# Binding the exposed strand of an actinomycete HNH endonuclease

The surface this binder covers is a long β-strand and a neighbouring helix on an HNH endonuclease from Actinomycetes. The strand offers backbone hydrogen bonds along its edge, while the helix presents a mix of nonpolar and polar side chains. The binder is an 83-residue minibinder.

Target sequence: MTRHTTKHRQVPPSRDPRSPVAAHDHAITHRYTVHYPEHAPRESDPHFKDFEAFRRRTEATAQCAIGVHRGDMSECDLTHPLELHHSHVEFSLQNGVDLAWLEHDYPGISDPEQIGAWIESADNLQWLCRAHHRGPGGVHTATASDYEAQKYVRGLIGPPPRK

Starting binder: QLRRVPSYAEVEITLRKTGDMLQLRIIKRFFDANDDEFGVETYDEFYDLGELGRREFRRMHDYLQDFLSKYFPNFSLDEFLRQ

Predicted structure:
């Protein structure tokens, strides 16, 4: 479940009594910046109706995409409603999508006007149970979605804005 | 919606070892077009290496190795843990 955007807990160092001084505390850090393209409000997007049509068409027979892929629903949360997810590119990143990169994997998309339709299509929408959408690993999903979107979104990851 | 729209986010991924405590921390800070920070998402995962069973250690190892290899060139968890 990914309802928690913060699970910040300080585990006291006292739970590590075998740690002698200095040479036993080391870390590696990776930093990057995500650049969000300008985007219109969700409700004014002409393809929001495609998202709603997909939901209506598929909701009654929907299954968690992770469970279907595994052939095993045992780790799925079947007690809560399924949730609809943009698997490759979130709506808010639409204006950064590079047509040529997208067309490489989806050759029927040859016109910038088709990008919005693709974002709200079965090629970019999937149903997930709450556990796989928002459960443990939600931060992985956030960094994973940044990583995944790089396949199609130009300039998404880069240096911080220059002052 | 009344929530601010992000212009960019700064992400920091840290793997830290203190004795037998291994911590994965991910912080994502959201900024608007005026460079004002308006949101933060934080994730922490802790592993007590002295208390993990063999199966649990292997699962942790495979997960961290795969995940961190995406962000750290030539990453080796085995090498990191030996330091």
């Amino acid at each position: 479940m990914t309802r928690h955007t913060t699970k910040h807990r300080q585990v006291p160092p006292s739970r590590d009594p075998r740690s002698p001084v200095a040479a036993h505390d080391h870390a590696i850090t990776h930093r990057y910046t995500v650049h969000y393209p300008e985007h219109a409000p969700r409700e004014s997007d002409p393809h929001f109706k495609d998202f709603e049509a997909f939901r209506r068409r598929t909701e009654a027979t929907a299954q968690c995409a992770i469970g279907v892929h595994r052939g095993d629903m045992s780790e799925c949360d079947l007690t809560h409603p399924l949730e609809l997810h943009h698997s490759h590119v979130e709506f808010s990143l639409q204006n950064g999508v590079d047509l040529a990169w997208l067309e490489h994997d989806y050759p029927g998309i040859s016109d910038p006007e088709q990008i919005g339709a693709w974002i709200e299509s079965a090629d970019n929408l999937q149903w997930l149970c709450r556990a796989h959408h928002r459960g443990p690993g939600g931060v992985h999903t956030a960094t994973a979605s940044d990583y995944e979107a790089q396949k199609y979104v130009r300039g998404l990851i880069g240096p911080p804005p220059r002052k | 919606q009344l929530r601010r729209v992000p212009s960019y986010a700064e992400v920091e991924i840290t793997l830290r070892k203190t004795g037998d405590m291994l911590q994965l921390r991910i912080i994502k800070r959201f900024f608007d077009a005026n460079d004002d920070e308006f949101g933060v998402e934080t994730y922490d995962e802790f592993y007590d290496l002295g208390e993990l069973g063999r199966r649990e250690f292997r699962r942790m190892h495979d997960y961290l190795q795969d995940f961190l290899s995406k962000y750290f060139p030539n990453f080796s968890l085995d090498e990191f843990l030996r330091q």

All structures and outcomes here are computed rather than measured, with each change in binding reflecting how a model rates that variant's interface.

At the start, the binder's first strand and the loop after it run antiparallel to target H24 through Y36. Its second and third strands reach the helix at target V139 and T143, and binder Y71, F72, F75 and F80 cover side chains of the target strand. Each variant is built on the template, meaning the best design so far, and compared with it.

## The paired strands and their surroundings

After A9T/V40L, the predicted affinity for the target is lower. Binder T9 keeps alanine's backbone hydrogen bond with target V34 and its packing on Y36, while position 40 makes no lasting contact either way. The pose shifts, however, and although binder Q83 gains a hydrogen bond to target H24, binder K28 and F30 both lose hold of target Y36. A branched threonine may crowd that corner, but it is not tested alone.

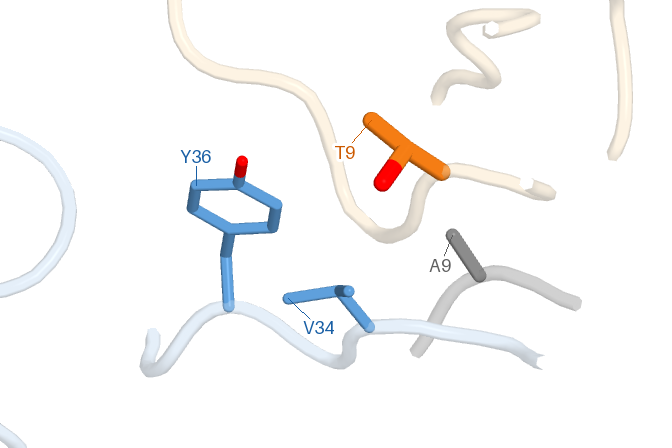
Binder A9T beside target V34 and Y36, with the old side chain in gray, the new one in orange and target residues in blue. Dashes in these pictures mark polar contacts in a single prediction; the text counts only contacts that most of the models share.

For T14F/L15N, predicted binding deteriorates sharply. In the template, binder T14 hydrogen-bonds to target T29 and binder L15 pairs its backbone with target I28. The variant cannot be placed reliably, so its contacts are unknown. Phenylalanine removes a hydroxyl and asparagine is a poor strand former, so either could be responsible.

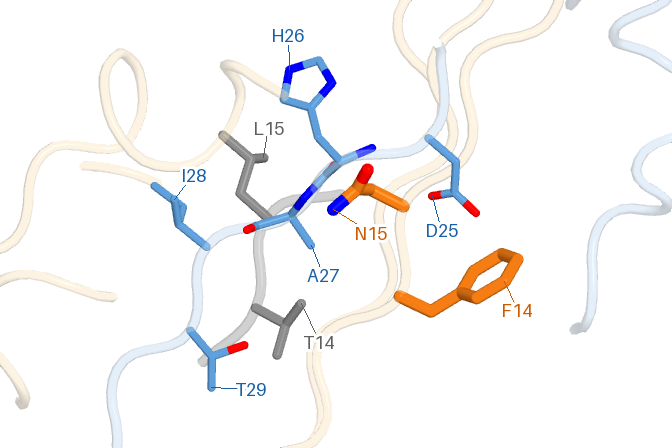
T14F/L15N laid onto the template's pose, along target D25 through T29.

G19E/V40L appears neutral in the prediction. Binder G19 makes a backbone hydrogen bond with target H24, whereas E19 only grazes target R15 and A23, and L40 again finds no stable partner. This end of the pairing seems forgiving. The result also points toward A9T as the likelier cause of the earlier loss with V40L.

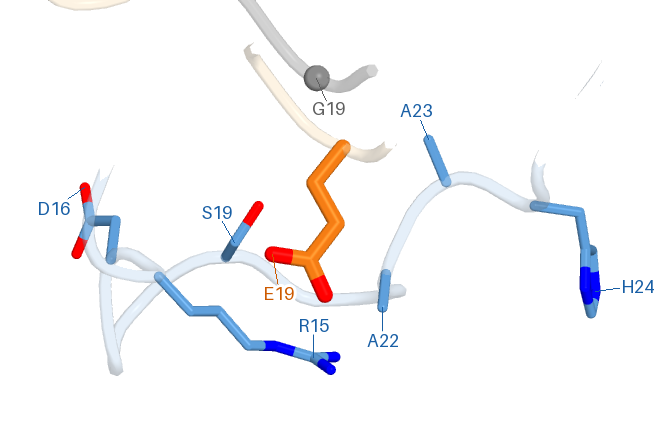
G19E near target R15, A23 and H24.

Relative to the template, I13T/Y43F makes the modelled interaction far weaker. Binder I13 had paired with the backbone of target H30, and binder Y43 had rested against target V139; the variant has no dependable pose. Losing hydrophobic bulk in the middle of the paired strand is a plausible cause, but its effect cannot be separated from that of the missing tyrosine hydroxyl.

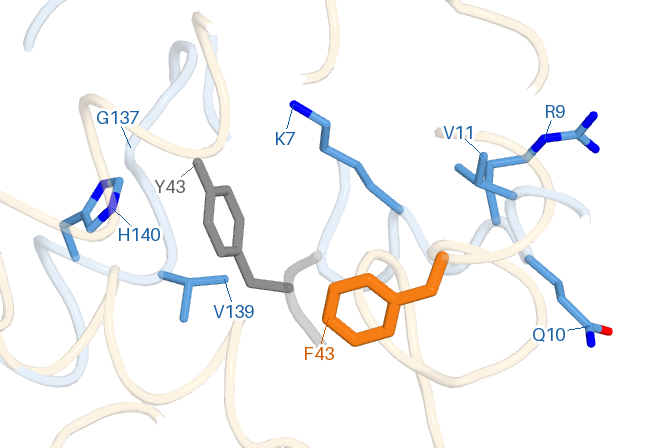
Y43F laid onto the template's pose, near target R9, G137, V139 and H140.

The V40M variant probably binds about as well as the template, going by the prediction. Valine has no persistent target contact, and the longer methionine merely brushes target R3 and H4, which suggests that this third-strand position lies outside the working interface.

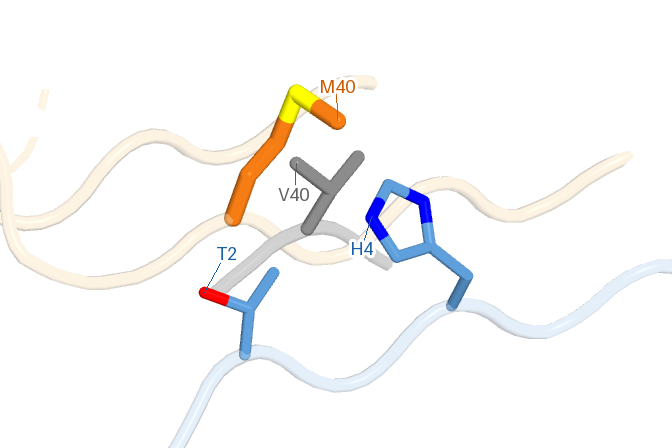
V40M near target T2 and H4.

Predicted engagement of the target is unchanged with E51W. The glutamate in this binder loop has no regular partner, while tryptophan lies against target P12, and binder Y43 also picks up target T5. Aromatic rings often sit well on proline, but these peripheral contacts bring no evident benefit.

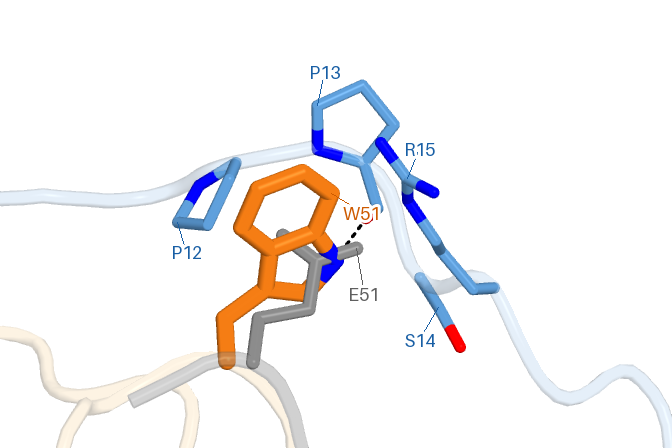
E51W beside target P12 through R15.

After E12H, the computed affinity is about the same. Binder E12 packs against target T29 and R31 and forms a salt bridge with R31. Histidine retains only the R31 packing, and binder Y71 gains packing on target T143. The salt bridge looks dispensable, perhaps because water competes well for surface charges.

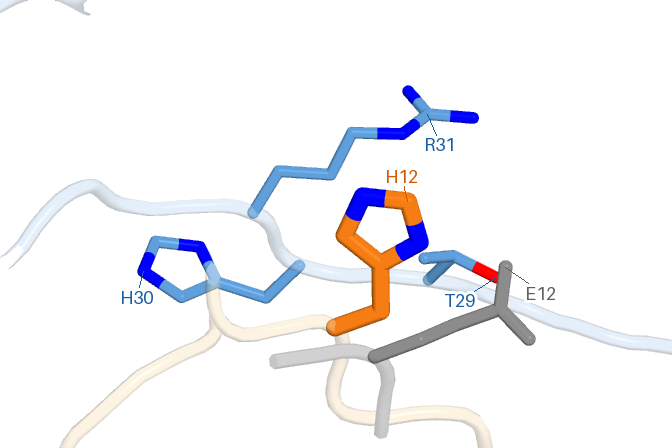
E12H across from target T29, H30 and R31.

With L15K/R25Y, modelled binding deteriorates severely, and no trustworthy pose emerges. In the template, binder L15 pairs with target I28, whereas binder R25 makes no sustained contact. A charge placed beside that isoleucine is the natural suspect, although this pair alone cannot assign the blame.

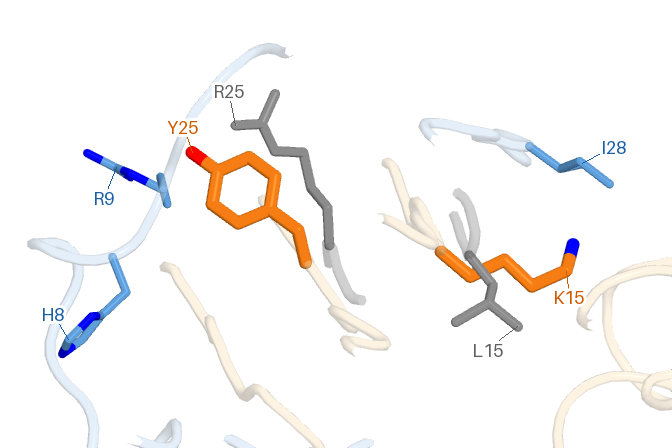
L15K/R25Y with target H8, R9 and I28.

## Side chains along the target strand and helix

F67H/F80M appears to leave predicted binding where it was. Binder F67 only skims target T143, and histidine makes a hydrogen bond to it. Binder M80 still covers target H26 and I28, but lacks phenylalanine's contact with A27 and its backbone hydrogen bond to H26. Gains and losses may cancel, or both may be minor. The starting design remains the template.

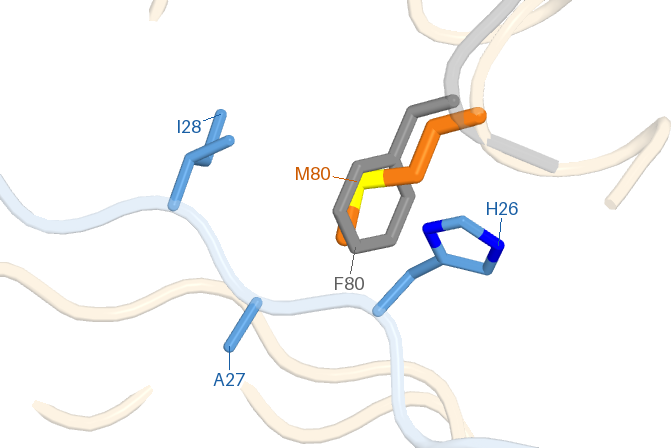
F80M against target H26, A27 and I28, with the old binder laid onto the new pose.

Relative to the template, E10H makes the predicted interaction stronger. Binder E10 has only glancing contact with target Y32, T33 and P160, while histidine settles against target T33 and P161. The pose shifts, with binder Y8 giving up target P161 and binder Y71 gaining packing on target T143. A flat, mostly neutral ring probably suits the threonine and proline surface better than a carboxylate does. E10H is carried forward.

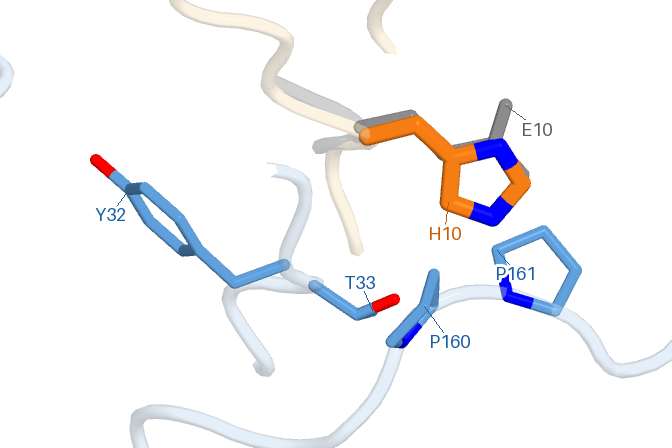
E10H among target Y32, T33, P160 and P161.

The Y71N variant is expected to bind about as well as this new template. Binder Y71 lies against target H30, Y32, T143 and Y147 and hydrogen-bonds to the T143 backbone. In a shifted pose, asparagine loses Y32 and T143, keeps the other packing and the backbone hydrogen bond to H30, and adds a hydrogen bond to Y147. That polar contact may make up for the lost ring.

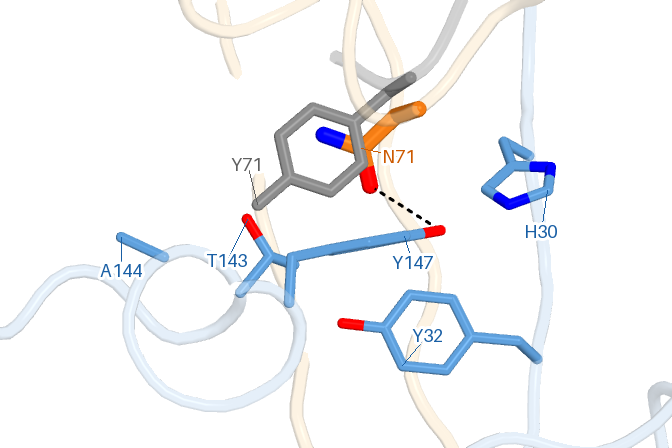
Y71N among target H30, Y32, T143 and Y147.

Modelled engagement of the target wanes with K70Y. Both lysine and tyrosine lean on target Y147, but in the variant the neighbouring binder Y71 no longer does. New contacts from binder F46 to target R9 and binder Q83 to target H24 do not compensate. A flexible lysine may let its neighbour share Y147 in a way that a rigid ring cannot.

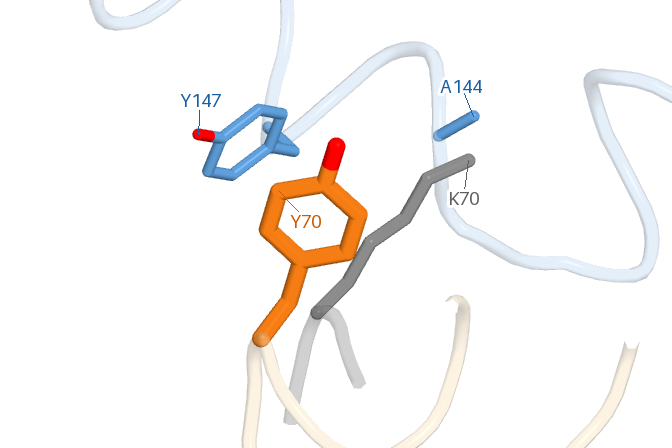
K70Y beside target A144 and Y147.

After L15K alone, the predicted affinity is far lower. In this template, binder L15 both pairs with the backbone of target I28 and packs against it; with lysine, the complex has no reliable arrangement. So R25Y is not needed for a large loss. Together with the variant containing L15N, this suggests that position 15 needs a nonpolar side chain, whether to cover I28 or to support the binder's own fold.

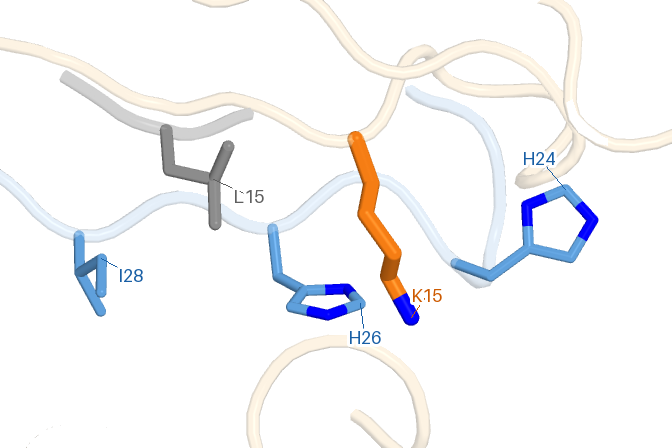
L15K laid onto the template's pose, near target H24, H26 and I28.

## The patch around target P136, H140 and Y36

For E45Q, predicted binding improves over the template. Binder E45 has no settled contact, but glutamine packs against target P136 and hydrogen-bonds to the backbone of G137. An amide can donate a hydrogen bond where a carboxylate cannot, and it is cheaper to bury, which may explain the gain. Binder L24 and K28 also gain packing on target V139 and A142, respectively, while binder R59 loses its salt bridge to target E75 and binder Y71 lets go of target T143. E45Q joins E10H in the template.

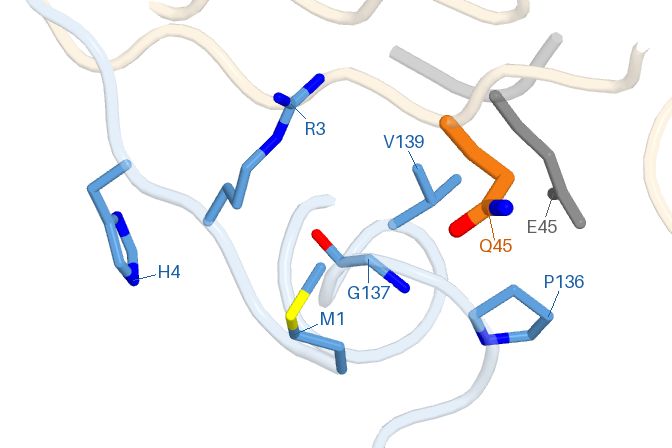
E45Q near target P136, G137 and V139.

F67Y appears neutral for computed binding. Phenylalanine is just within reach of target V139 and T143, whereas tyrosine packs against target H140 and hydrogen-bonds to T143. The contacts do not explain the lack of benefit, although the variant containing F67H also bonded to T143 without improving.

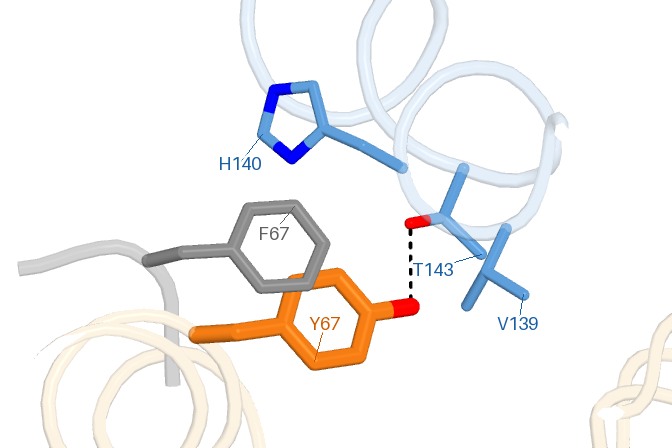
F67Y facing target V139, H140 and T143.

Compared with the template, Y63M makes the predicted interaction weaker. Binder Y63 rests on target P136, while methionine loses that contact and hardly reaches target H140. Binder K28 also slips off target A142. A broad aromatic side chain seems to fill this space better than a thin, flexible one.

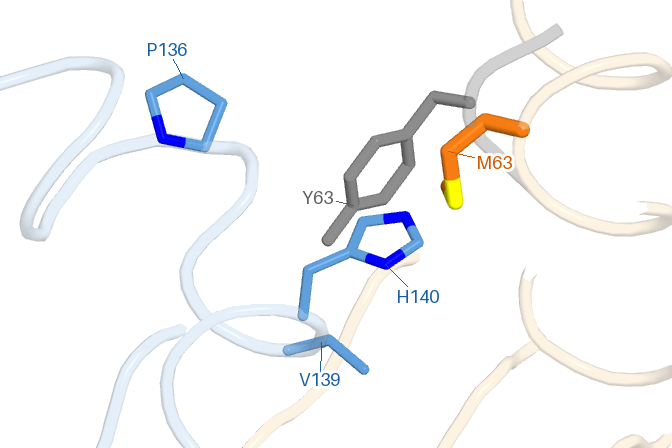
Y63M near target P136, V139 and H140.

The I27V/F30D variant probably binds better, according to the model. Binder position 27 has no stable target contact before or after, and D30 gives up phenylalanine's packing on target Y36. The gains are elsewhere: binder I26 meets target H140, binder K28 meets target V139, and binder Y43 meets target P136. Meanwhile binder A9, L24 and I26 lose packing on target Y36, V139 and A142, respectively. The sheet may sit more favorably against the helix, but neither substitution can be credited alone. Both are carried forward.

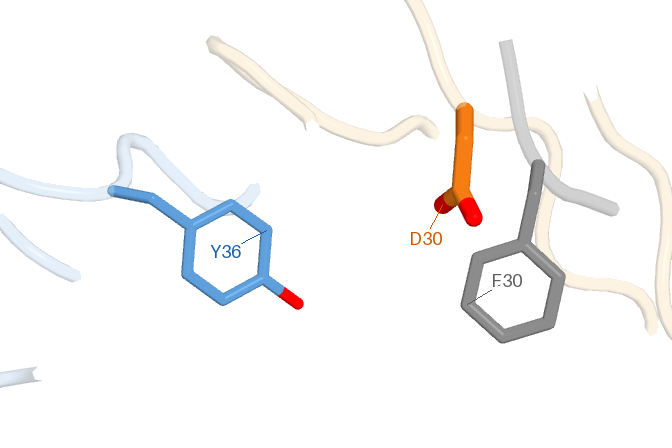
F30D beside target Y36.

Predicted engagement falls steeply with K28F. Binder K28 hydrogen-bonds to target Y36 and packs against V139; phenylalanine does neither, lying instead on target A142 and T143. The pose shifts, and despite some new contacts elsewhere, binder I26 loses target V139 and H140, and binder Y43 also loses H140. Lysine seems to link the target's strand edge to its helix, using a polar tip and a nonpolar stem that a phenyl ring cannot mimic.

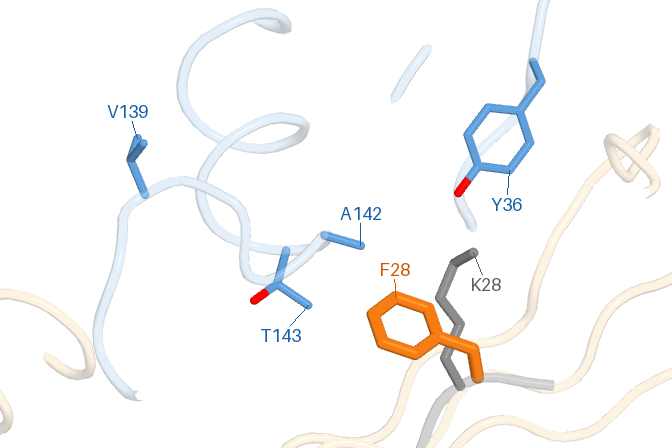
K28F among target Y36, V139, A142 and T143.

## The interface as a whole

The best design in the series carries E10H/I27V/F30D/E45Q. It is predicted to bind far better than the start, and its interface is modelled with confidence.

Final binder: QLRRVPSYAHVEITLRKTGDMLQLRIVKRDFDANDDEFGVETYDQFYDLGELGRREFRRMHDYLQDFLSKYFPNFSLDEFLRQ

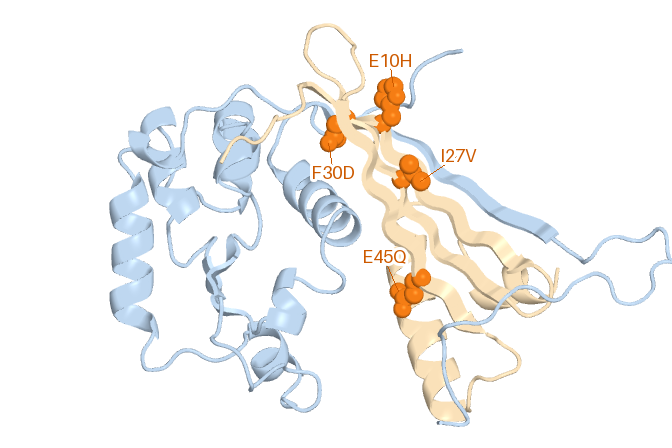
The final complex, with the target in pale blue, the binder in pale orange and side chains that differ from the start as orange spheres.

The predictions favor a binder that pairs a long strand with target H24 through Y36, using the backbones of binder S7, A9, V11, I13, L15 and K17. The clearest side-chain preference on that strand is a hydrophobic residue at 15, beside target I28. Small A9, nonpolar I13 and hydrogen-bonding T14 are sensible to keep, though the evidence comes from paired substitutions. At binder position 10, histidine is preferred to glutamate against target T33 and P161. Binder F72, F75 and F80 cover the target strand around I28, with some apparent latitude at 80.

Around the target helix, the predictions favor nonpolar I26 and aromatic Y43 and Y63 on the binder, covering target P136, V139 and H140. They also favor lysine at binder 28, reaching target Y36, and at 70, against target Y147. Glutamine is preferred to glutamate at binder 45, although its direct contacts do not persist in the final model, and V27 with D30 is supported only as a pair.

The changes to avoid are polar or charged replacements for the paired strand's hydrophobic residues, aromatic rings in place of binder K28 or K70, and loss of the ring at 63. Extra contacts from binder positions 40, 51 or 67 bring no predicted advantage.